Scientist: The surface our antibody Fv covers is a helical, heavily charged face of a DUF3194 domain-containing protein from unclassified Candidatus Bathyarchaeota.

The target sequence is: MRKMRLTYEQLERLCEIAEEAARRYITSRIPKRRISDISISVDSMDSETLNLRVDVEVRLSPVLRYVDVEELVKGAVNAAFKTAEDYLREISCHSRQSNP

The starting heavy chain (HC) and light chain (LC) are: VH: EVQLQESGPSLVKPSQTLSLTCSVTGDSITSDDWSWIRKFPGNKLEYMGYIDSSGGTYYHPSLKSRISITRDTSKNQHYLQLSSVTTEDTATYYCANLFRDYWGEGTLVTVSA VL: DIVLTQSPATLSVTPGDSVSLSCRASQSVSFLLHWYQQKSHESPRLLIKYIDLLRSGIPSRFSGSGSGTDFTLSINSVETEDFGMYFCQQSKSMPYTFGGGTKLEIK

The predicted pose of the binder on its target:
């Protein structure tokens, strides 16, 4: 998967869906009113060799003392990578159907 | 290979709780997110909610006070409960995985006195 | 909720015709717009993901286009097995929403 070459548009789409997957993971577990700040960035380090970096940072209301923030972030990162892999699989299937 | 099957009563009286089971074969329910969708008479589709691989849930805001999605990982099943039903809840109910395009066959639930 | 408005509600065509089905969103869904087909007594089937990615096993006469708020499903040379309901669906924001559908029927 990481060996694929992506167009600029495909890379932008990949980053957007990965970011949204991470955000959805967090917001499905924590009420929006209890999230003080959420920052998600997804970047590719090289357009010729896919090297995906996912950074997630969450700041929660102090009343949520029971939440393991590190575990929440790990889950969000995993959701981002899972969605990214699904998108790459869809792109790869189209390439094979188009017949190189 | 992955198959989903809904089961439960086809007739429910108003004010009762609608309870449905989705049985999943060919994959573990802890490996993905699983959703409930319903189709009303007149072909309107409504996304009701999901349960994710870790047991976290999301519910449609209009249903949040009445809906519960749970699971039993040892049986590889997930469940929909919708309380205080009215005739407006008459619909065909599907369990699904939208991203992988797995759908159950759907089950018609009629809410009638 | 993001409202998806499909038009026309019904499209009557003869096999061999080419058609376009419209889906308009009440606010931008970026590229997170998908198309499903549902035939009588069947479950929905995903045709196109992310505006224009045709699912494996779906005939190449189906294609998708659009961006942001305006999307089109095109069927080049409709075949008899294509008759049924078509729904667009967005995954930009929770709750996910579906369009009201377009019925493709034989003229």
């Amino acid at each position: 998967m990481r060996k694929m070459r992506l167009t600029y548009e495909q890379l932008e789409r990949l980053c957007e869906i990965a970011e949204e997957a991470a955000r959805r993971y967090i917001t499905s577990r924590i009420p929006k009113r209890r999230i003080s700040d959420i920052s998600i960035s997804v970047d590719s380090m090289d357009s010729e060799t896919l090297n995906l970096r996912v950074d997630v940072e969450v700041r929660l209301s102090p009343v949520l003392r029971y939440v393991d923030v590190e575990e929440l972030v790990k889950g969000a990162v995993n959701a981002a990578f899972k969605t990214a892999e699904d998108y790459l699989r869809e792109i790869s299937c189209h390439s094979r159907q188009s017949n190189p | 290979e992955v198959q989903l099957q809904e089961s439960g009563p086809s007739l429910v009286k108003p004010s009762q709780t609608l309870s449905l089971t989705c049985s999943v074969t060919g994959d573990s329910i802890t490996s993905d997110d699983w959703s409930w969708i319903r189709k009303f008479p007149g072909n309107k589709l409504e996304y009701m909610g999901y349960i994710d691989s870790s047991g976290g849930t999301y519910y449609h805001p209009s249903l949040k006070s009445r809906i519960s999605i749970t699971r039993d990982t040892s049986k590889n099943q997930h469940y929909l409960q919708l309380s205080s039903v009215t005739t407006e809840d008459t619909a065909t109910y599907y369990c699904a995985n939208l991203f992988r395009d797995y759908w159950g066959e759907g089950t018609l639930v009629t809410v009638s006195a | 909720d993001i409202v998806l408005t499909q038009s026309p509600a019904t499209l009557s065509v003869t096999p061999g015709d080419s058609v376009s089905l419209s889906c308009r969103a009440s606010q931008s869904v970026s590229f997170l717009l998908h198309w499903y087909q549902q035939k009588s007594h069947e479950s929905p089937r995903l045709l196109i993901k992310y505006i224009d990615l045709l699912r494996s096993g779906i005939p190449s006469r189906f294609s998708g286009s659009g961006s942001g708020t305006d999307f089109t499903l095109s069927i080049n040379s409709v075949e008899t097995e294509d008759f049924g309901m078509y729904f667009c669906q967005q995954s930009k924001s929770m709750p996910y929403t579906f369009g009201g559908g377009t019925k493709l029927e034989i003229k």

Colleague: Numbering is sequential along each chain, and residues without HC or LC are the target's. Structures and binding effects alike are computed, not measured. Each trial is compared with the working design, the best so far.

Scientist: Should LC R55N with LC S56Y be considered a gain-of-binding variant?

Colleague: No, it is predicted to lose binding. LC Arg55 packs against Glu90 and forms a salt bridge with it, whereas the shorter, neutral asparagine only grazes Gln97. The tyrosine merely swaps a faint contact with Gln97 for one with Cys93, and LC Asp52 loses its bridge to Arg13. The lost charge pairs probably matter, and we keep the starting design.

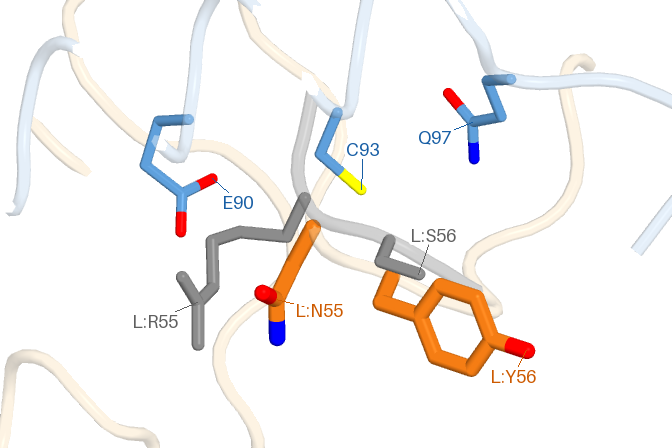
LC R55N and S56Y near Glu90, Cys93 and Gln97, with old side chains gray, new ones orange and target residues blue. Each close-up shows one of several predicted models, with close polar atoms joined by dashes; only those that persist from model to model count as bonds in the text.

Scientist: Is binding gained or reduced with HC F99M and LC L53I?

Colleague: Gained, the prediction says. HC Phe99 has no steady contact, while the flexible methionine packs against Asp86. LC position 53 shifts from Tyr87 and His94 toward Glu90. Asp86 also gains a salt bridge from LC Lys49 and a hydrogen bond from LC Tyr50, perhaps outweighing the lost contacts of LC Tyr50 with Ile17 and LC Asp52 with Arg13. Both replacements enter the working design.

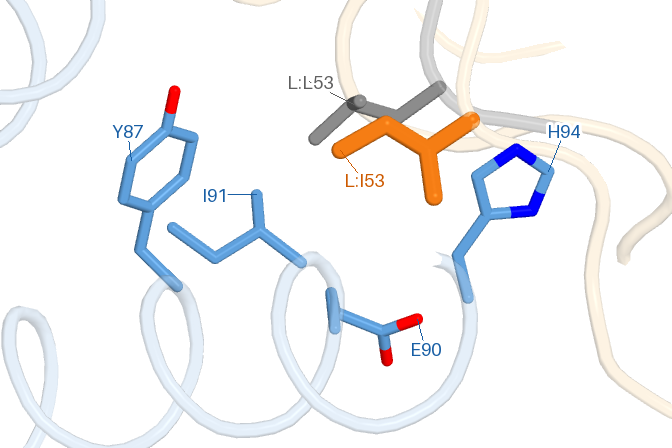
LC L53I with Tyr87, Glu90, Ile91 and His94.

Scientist: Is LC K92Q deleterious to binding of the target?

Colleague: Yes, severely so in the prediction. The lysine forms salt bridges with Glu16 and Glu20, and its backbone hydrogen-bonds to Arg24. With glutamine, no reliable binding arrangement emerges. That acidic pair apparently needs a positive partner, so lysine stays.

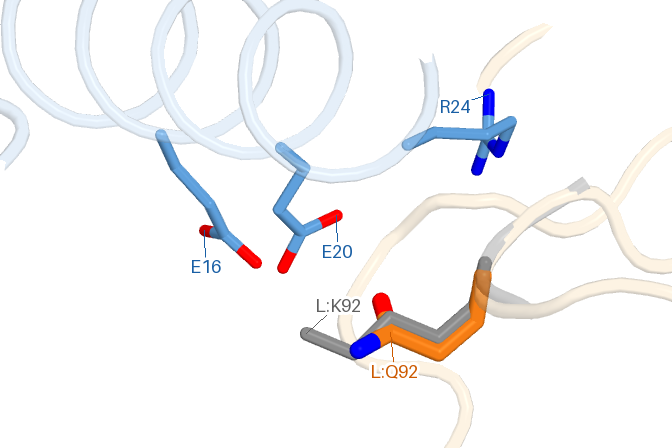
LC K92Q overlaid on the earlier pose, beside Glu16, Glu20 and Arg24.

Scientist: Before I put LC S30T with LC S56T on the order sheet, tell me: does the pair hurt binding?

Colleague: Yes, predicted binding suffers. LC Thr30 keeps the serine's hydrogen bond to Glu16 and adds packing, while LC position 56 trades brushing Gln97 for brushing Cys93. These contacts don't explain the drop. Both serines remain.

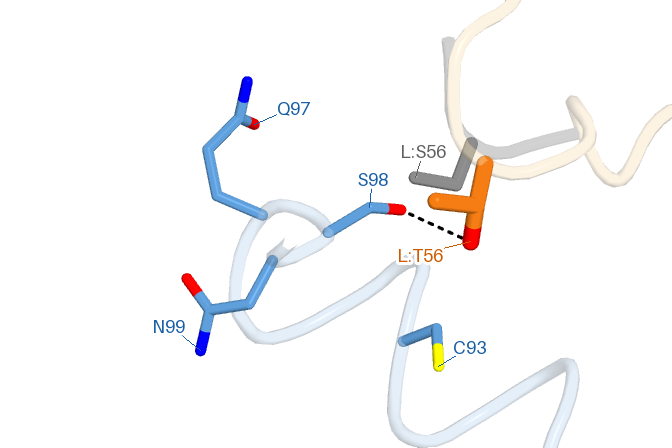
LC S56T near Cys93 and Gln97.

Scientist: Which direction does affinity move with LC F31L and LC L32F?

Colleague: Sharply upward, as modelled. LC Leu31 keeps the phenylalanine's packing on Arg13, Glu16 and Ile17, giving up Tyr87. LC Phe32 extends the leucine's contact with Ile17 to Glu20. LC Asp52 regains Arg13, LC Tyr50 regains Ile17 and HC Tyr50 hydrogen-bonds to Arg29, although LC Lys92 loses Glu16 and LC Met94 loses Arg24. Moving the ring along one position may fit this greasy patch better. Both are carried forward, with the credit shared.

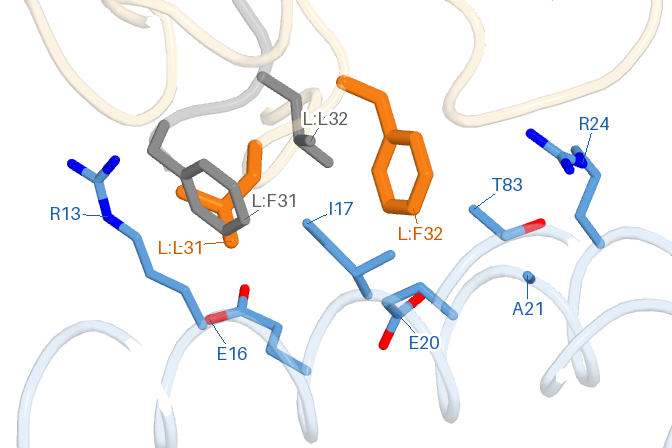
LC F31L and L32F against Arg13, Glu16, Ile17 and Glu20.

Scientist: Consider HC D52S with LC D52Y. Does that raise, lower or preserve binding?

Colleague: It lowers predicted binding drastically. HC Asp52 pairs with Arg29 and LC Asp52 with Arg13. With both charges removed, the complex has no dependable pose. The arginines likely favor acidic partners, though we can't tell which replacement costs more. We keep both aspartates.

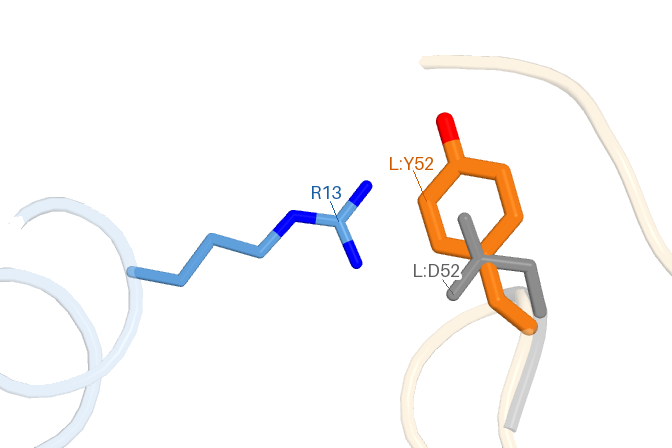
LC D52Y overlaid on the earlier pose, beside Arg13.

Scientist: Would LC L31D count as a gain-of-binding variant?

Colleague: No, the computed loss is large. Leucine lies against Arg13, Glu16 and Ile17, while the aspartate variant can't be placed with confidence. Arg13 might welcome an acid, but a charge against nonpolar Ile17 and beside Glu16 is probably too costly. Leucine stays.

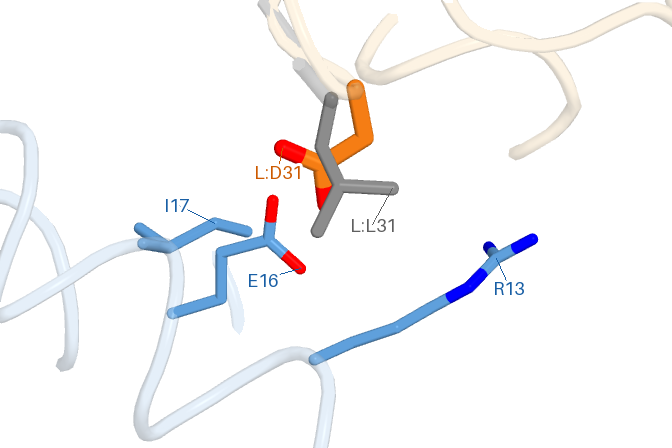
LC L31D overlaid on the earlier pose, with Arg13, Glu16 and Ile17.

Scientist: Do we gain or lose binding with LC L31F and LC D52L?

Colleague: We are predicted to lose a great deal. Phenylalanine touches Arg13 and Glu16 but misses Ile17, which leucine reaches. LC Leu52 only skims Arg13, where aspartate makes a salt bridge. An earlier improvement survives losing that bridge, so crowding of two adjacent rings may contribute too. Neither replacement is kept.

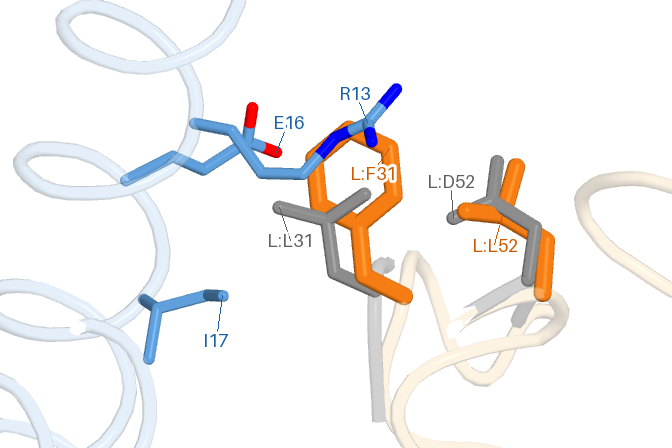
LC L31F and D52L near Arg13, Glu16 and Ile17.

Scientist: Is LC S93F with LC Y96Q deleterious?

Colleague: Yes, it is expected to be. LC Tyr96 packs on Arg24, which glutamine hardly reaches, and LC Phe93 finds no stable contact in place of serine's faint one with Arg24. LC Met94 picks up Arg24, but LC Lys92 loses its packing and salt bridge with Glu20, which may explain part of the decline. The working design stands.

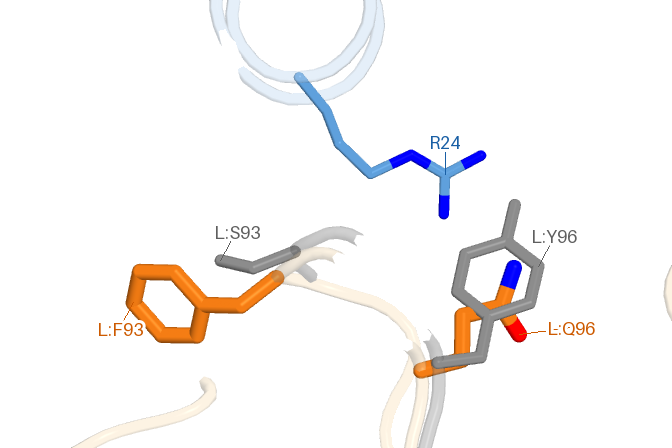
LC Y96Q and S93F around Arg24.

Scientist: If I order LC S30D, does it hurt binding?

Colleague: Yes, predicted binding suffers badly. Serine hydrogen-bonds to Glu16, whereas aspartate puts a negative charge near both Glu16 and Glu20, so repulsion is the likely cause. LC Lys92 also stops packing on Glu20, and LC Ile53 on Ile91, despite a new backbone hydrogen bond from LC Leu54 to His94. Serine stays.

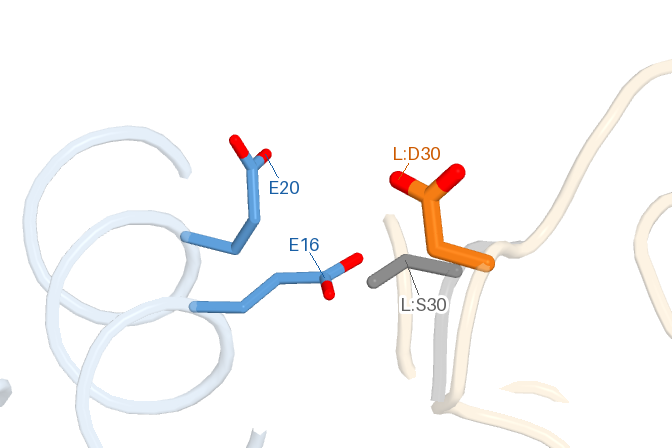
LC S30D beside Glu16 and Glu20.

Scientist: Which way does affinity move with LC Y96E?

Colleague: Nowhere much; the prediction stays about level. Tyrosine's packing on Arg24 gives way to a salt bridge, and LC Met94 gains packing there. The arginine seems to accept either a ring or an opposite charge. With no clear gain, tyrosine remains.

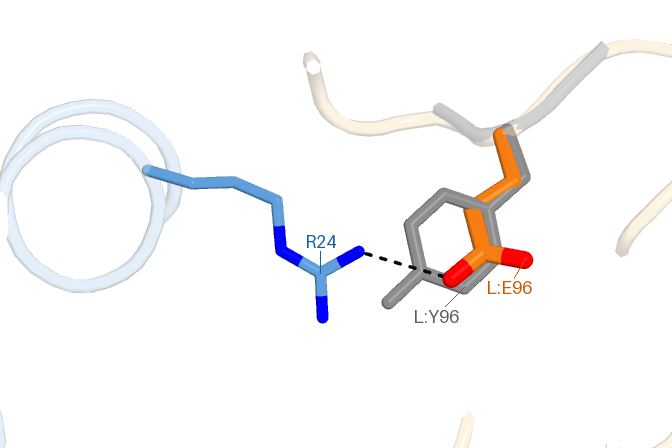
LC Y96E next to Arg24.

Scientist: Consider HC Y58V. Does it raise, lower or preserve binding?

Colleague: It raises computed binding. Tyrosine packs on Ser28 alone, while valine packs on both Ser28 and Arg29, though LC Ile53 loses contact with Tyr87. A compact, branched side chain may sit more snugly against this part of the helix. Valine joins the working design.

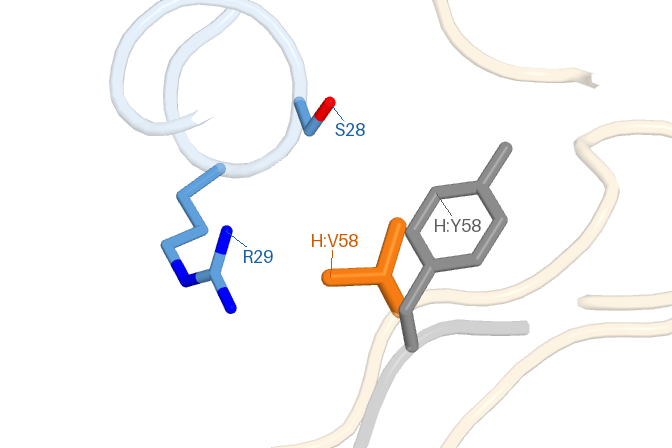
HC Y58V against Ser28 and Arg29.

Scientist: Should LC L31Q with LC F32H be considered a gain-of-binding variant?

Colleague: No, predicted binding falls steeply. LC Leu31 covers Arg13, Glu16 and Ile17, and LC Phe32 covers Ile17, Glu20 and Thr83. The more polar pair yields no convincing complex, suggesting that Ile17 needs hydrophobic cover. Neither is adopted.

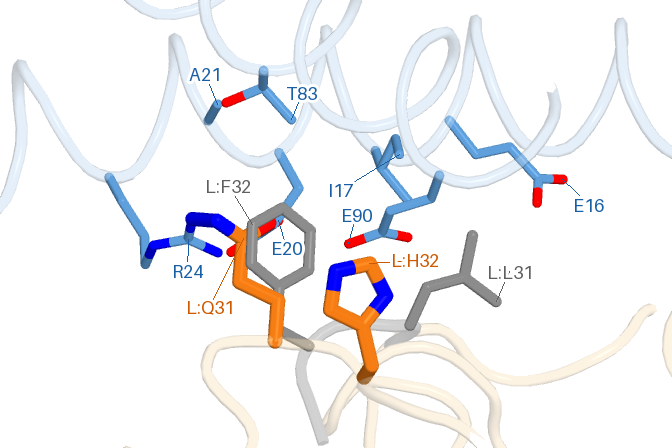
LC F32H and L31Q near Glu16, Ile17, Glu20 and Thr83.

Scientist: Is binding gained or reduced with HC D33P and LC L31Y?

Colleague: Greatly reduced, by prediction, with no trustworthy pose. Proline removes the acid that pairs HC Asp33 with Lys82 and constrains the backbone. Tyrosine puts a bulky ring where leucine fits against Arg13, Glu16 and Ile17. Either could be responsible, and we keep neither.

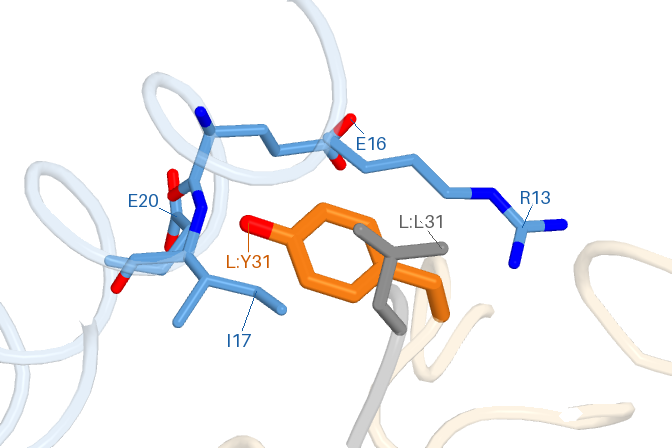
LC L31Y overlaid on the earlier pose, with Arg13, Glu16, Ile17 and Glu20.

Scientist: Is LC Y50N deleterious to binding?

Colleague: Yes, strongly in the model. The tyrosine packs on Ile17 and Tyr87 and hydrogen-bonds to Asp86, tying together two stretches of the target. The asparagine variant settles into no clear pose, probably because the side chain is too short and polar to do both jobs. Tyrosine stays.

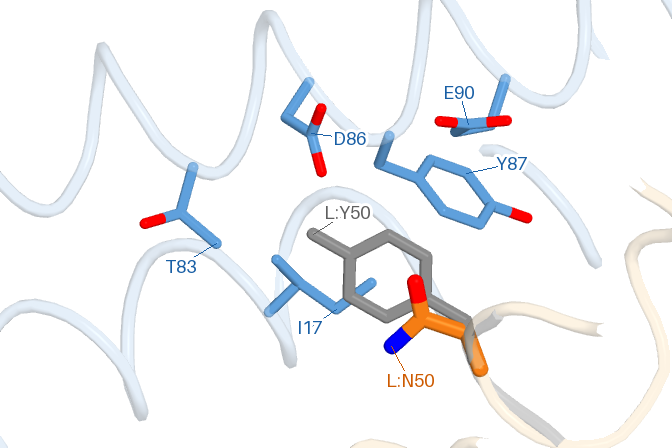
LC Y50N overlaid on the earlier pose, with Ile17, Asp86 and Tyr87.

Scientist: Which design comes out best overall?

Colleague: The one with HC Y58V and F99M plus LC F31L, L32F and L53I. It is predicted to bind far better than the start, with a confidently modelled interface.

Its sequences are: VH: EVQLQESGPSLVKPSQTLSLTCSVTGDSITSDDWSWIRKFPGNKLEYMGYIDSSGGTVYHPSLKSRISITRDTSKNQHYLQLSSVTTEDTATYYCANLMRDYWGEGTLVTVSA VL: DIVLTQSPATLSVTPGDSVSLSCRASQSVSLFLHWYQQKSHESPRLLIKYIDILRSGIPSRFSGSGSGTDFTLSINSVETEDFGMYFCQQSKSMPYTFGGGTKLEIK

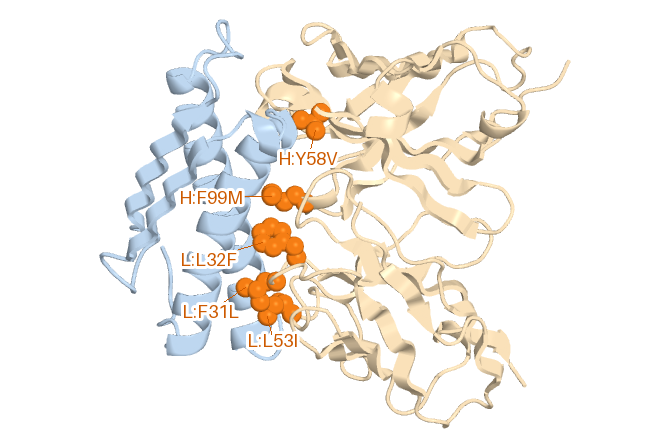
The final complex, target pale blue and binder pale orange, with side chains changed from the start as orange spheres.

Scientist: So what does this target want from a binder?

Colleague: The predictions favor hydrophobic cover over Ile17 from LC Leu31, Phe32 and Tyr50, with that tyrosine also reaching Asp86 and Tyr87. Around this core they favor complementary charges: LC Lys92 for Glu20, LC Lys49 and Arg55 for the Asp86 and Glu90 patch, and aspartates at LC 52 for Arg13, HC 52 for Arg29, and HC 32 and 33 for Lys82. Of these pairings, only that of LC Lys92 is tested alone.

They also favor compact valine at HC 58, methionine at HC 99 together with isoleucine at LC 53, and serine at LC 30, while LC 96 accepts tyrosine or glutamate against Arg24. They argue against acids near Glu16 and Glu20, polar replacements over Ile17, and stripping the charged partners from the rim.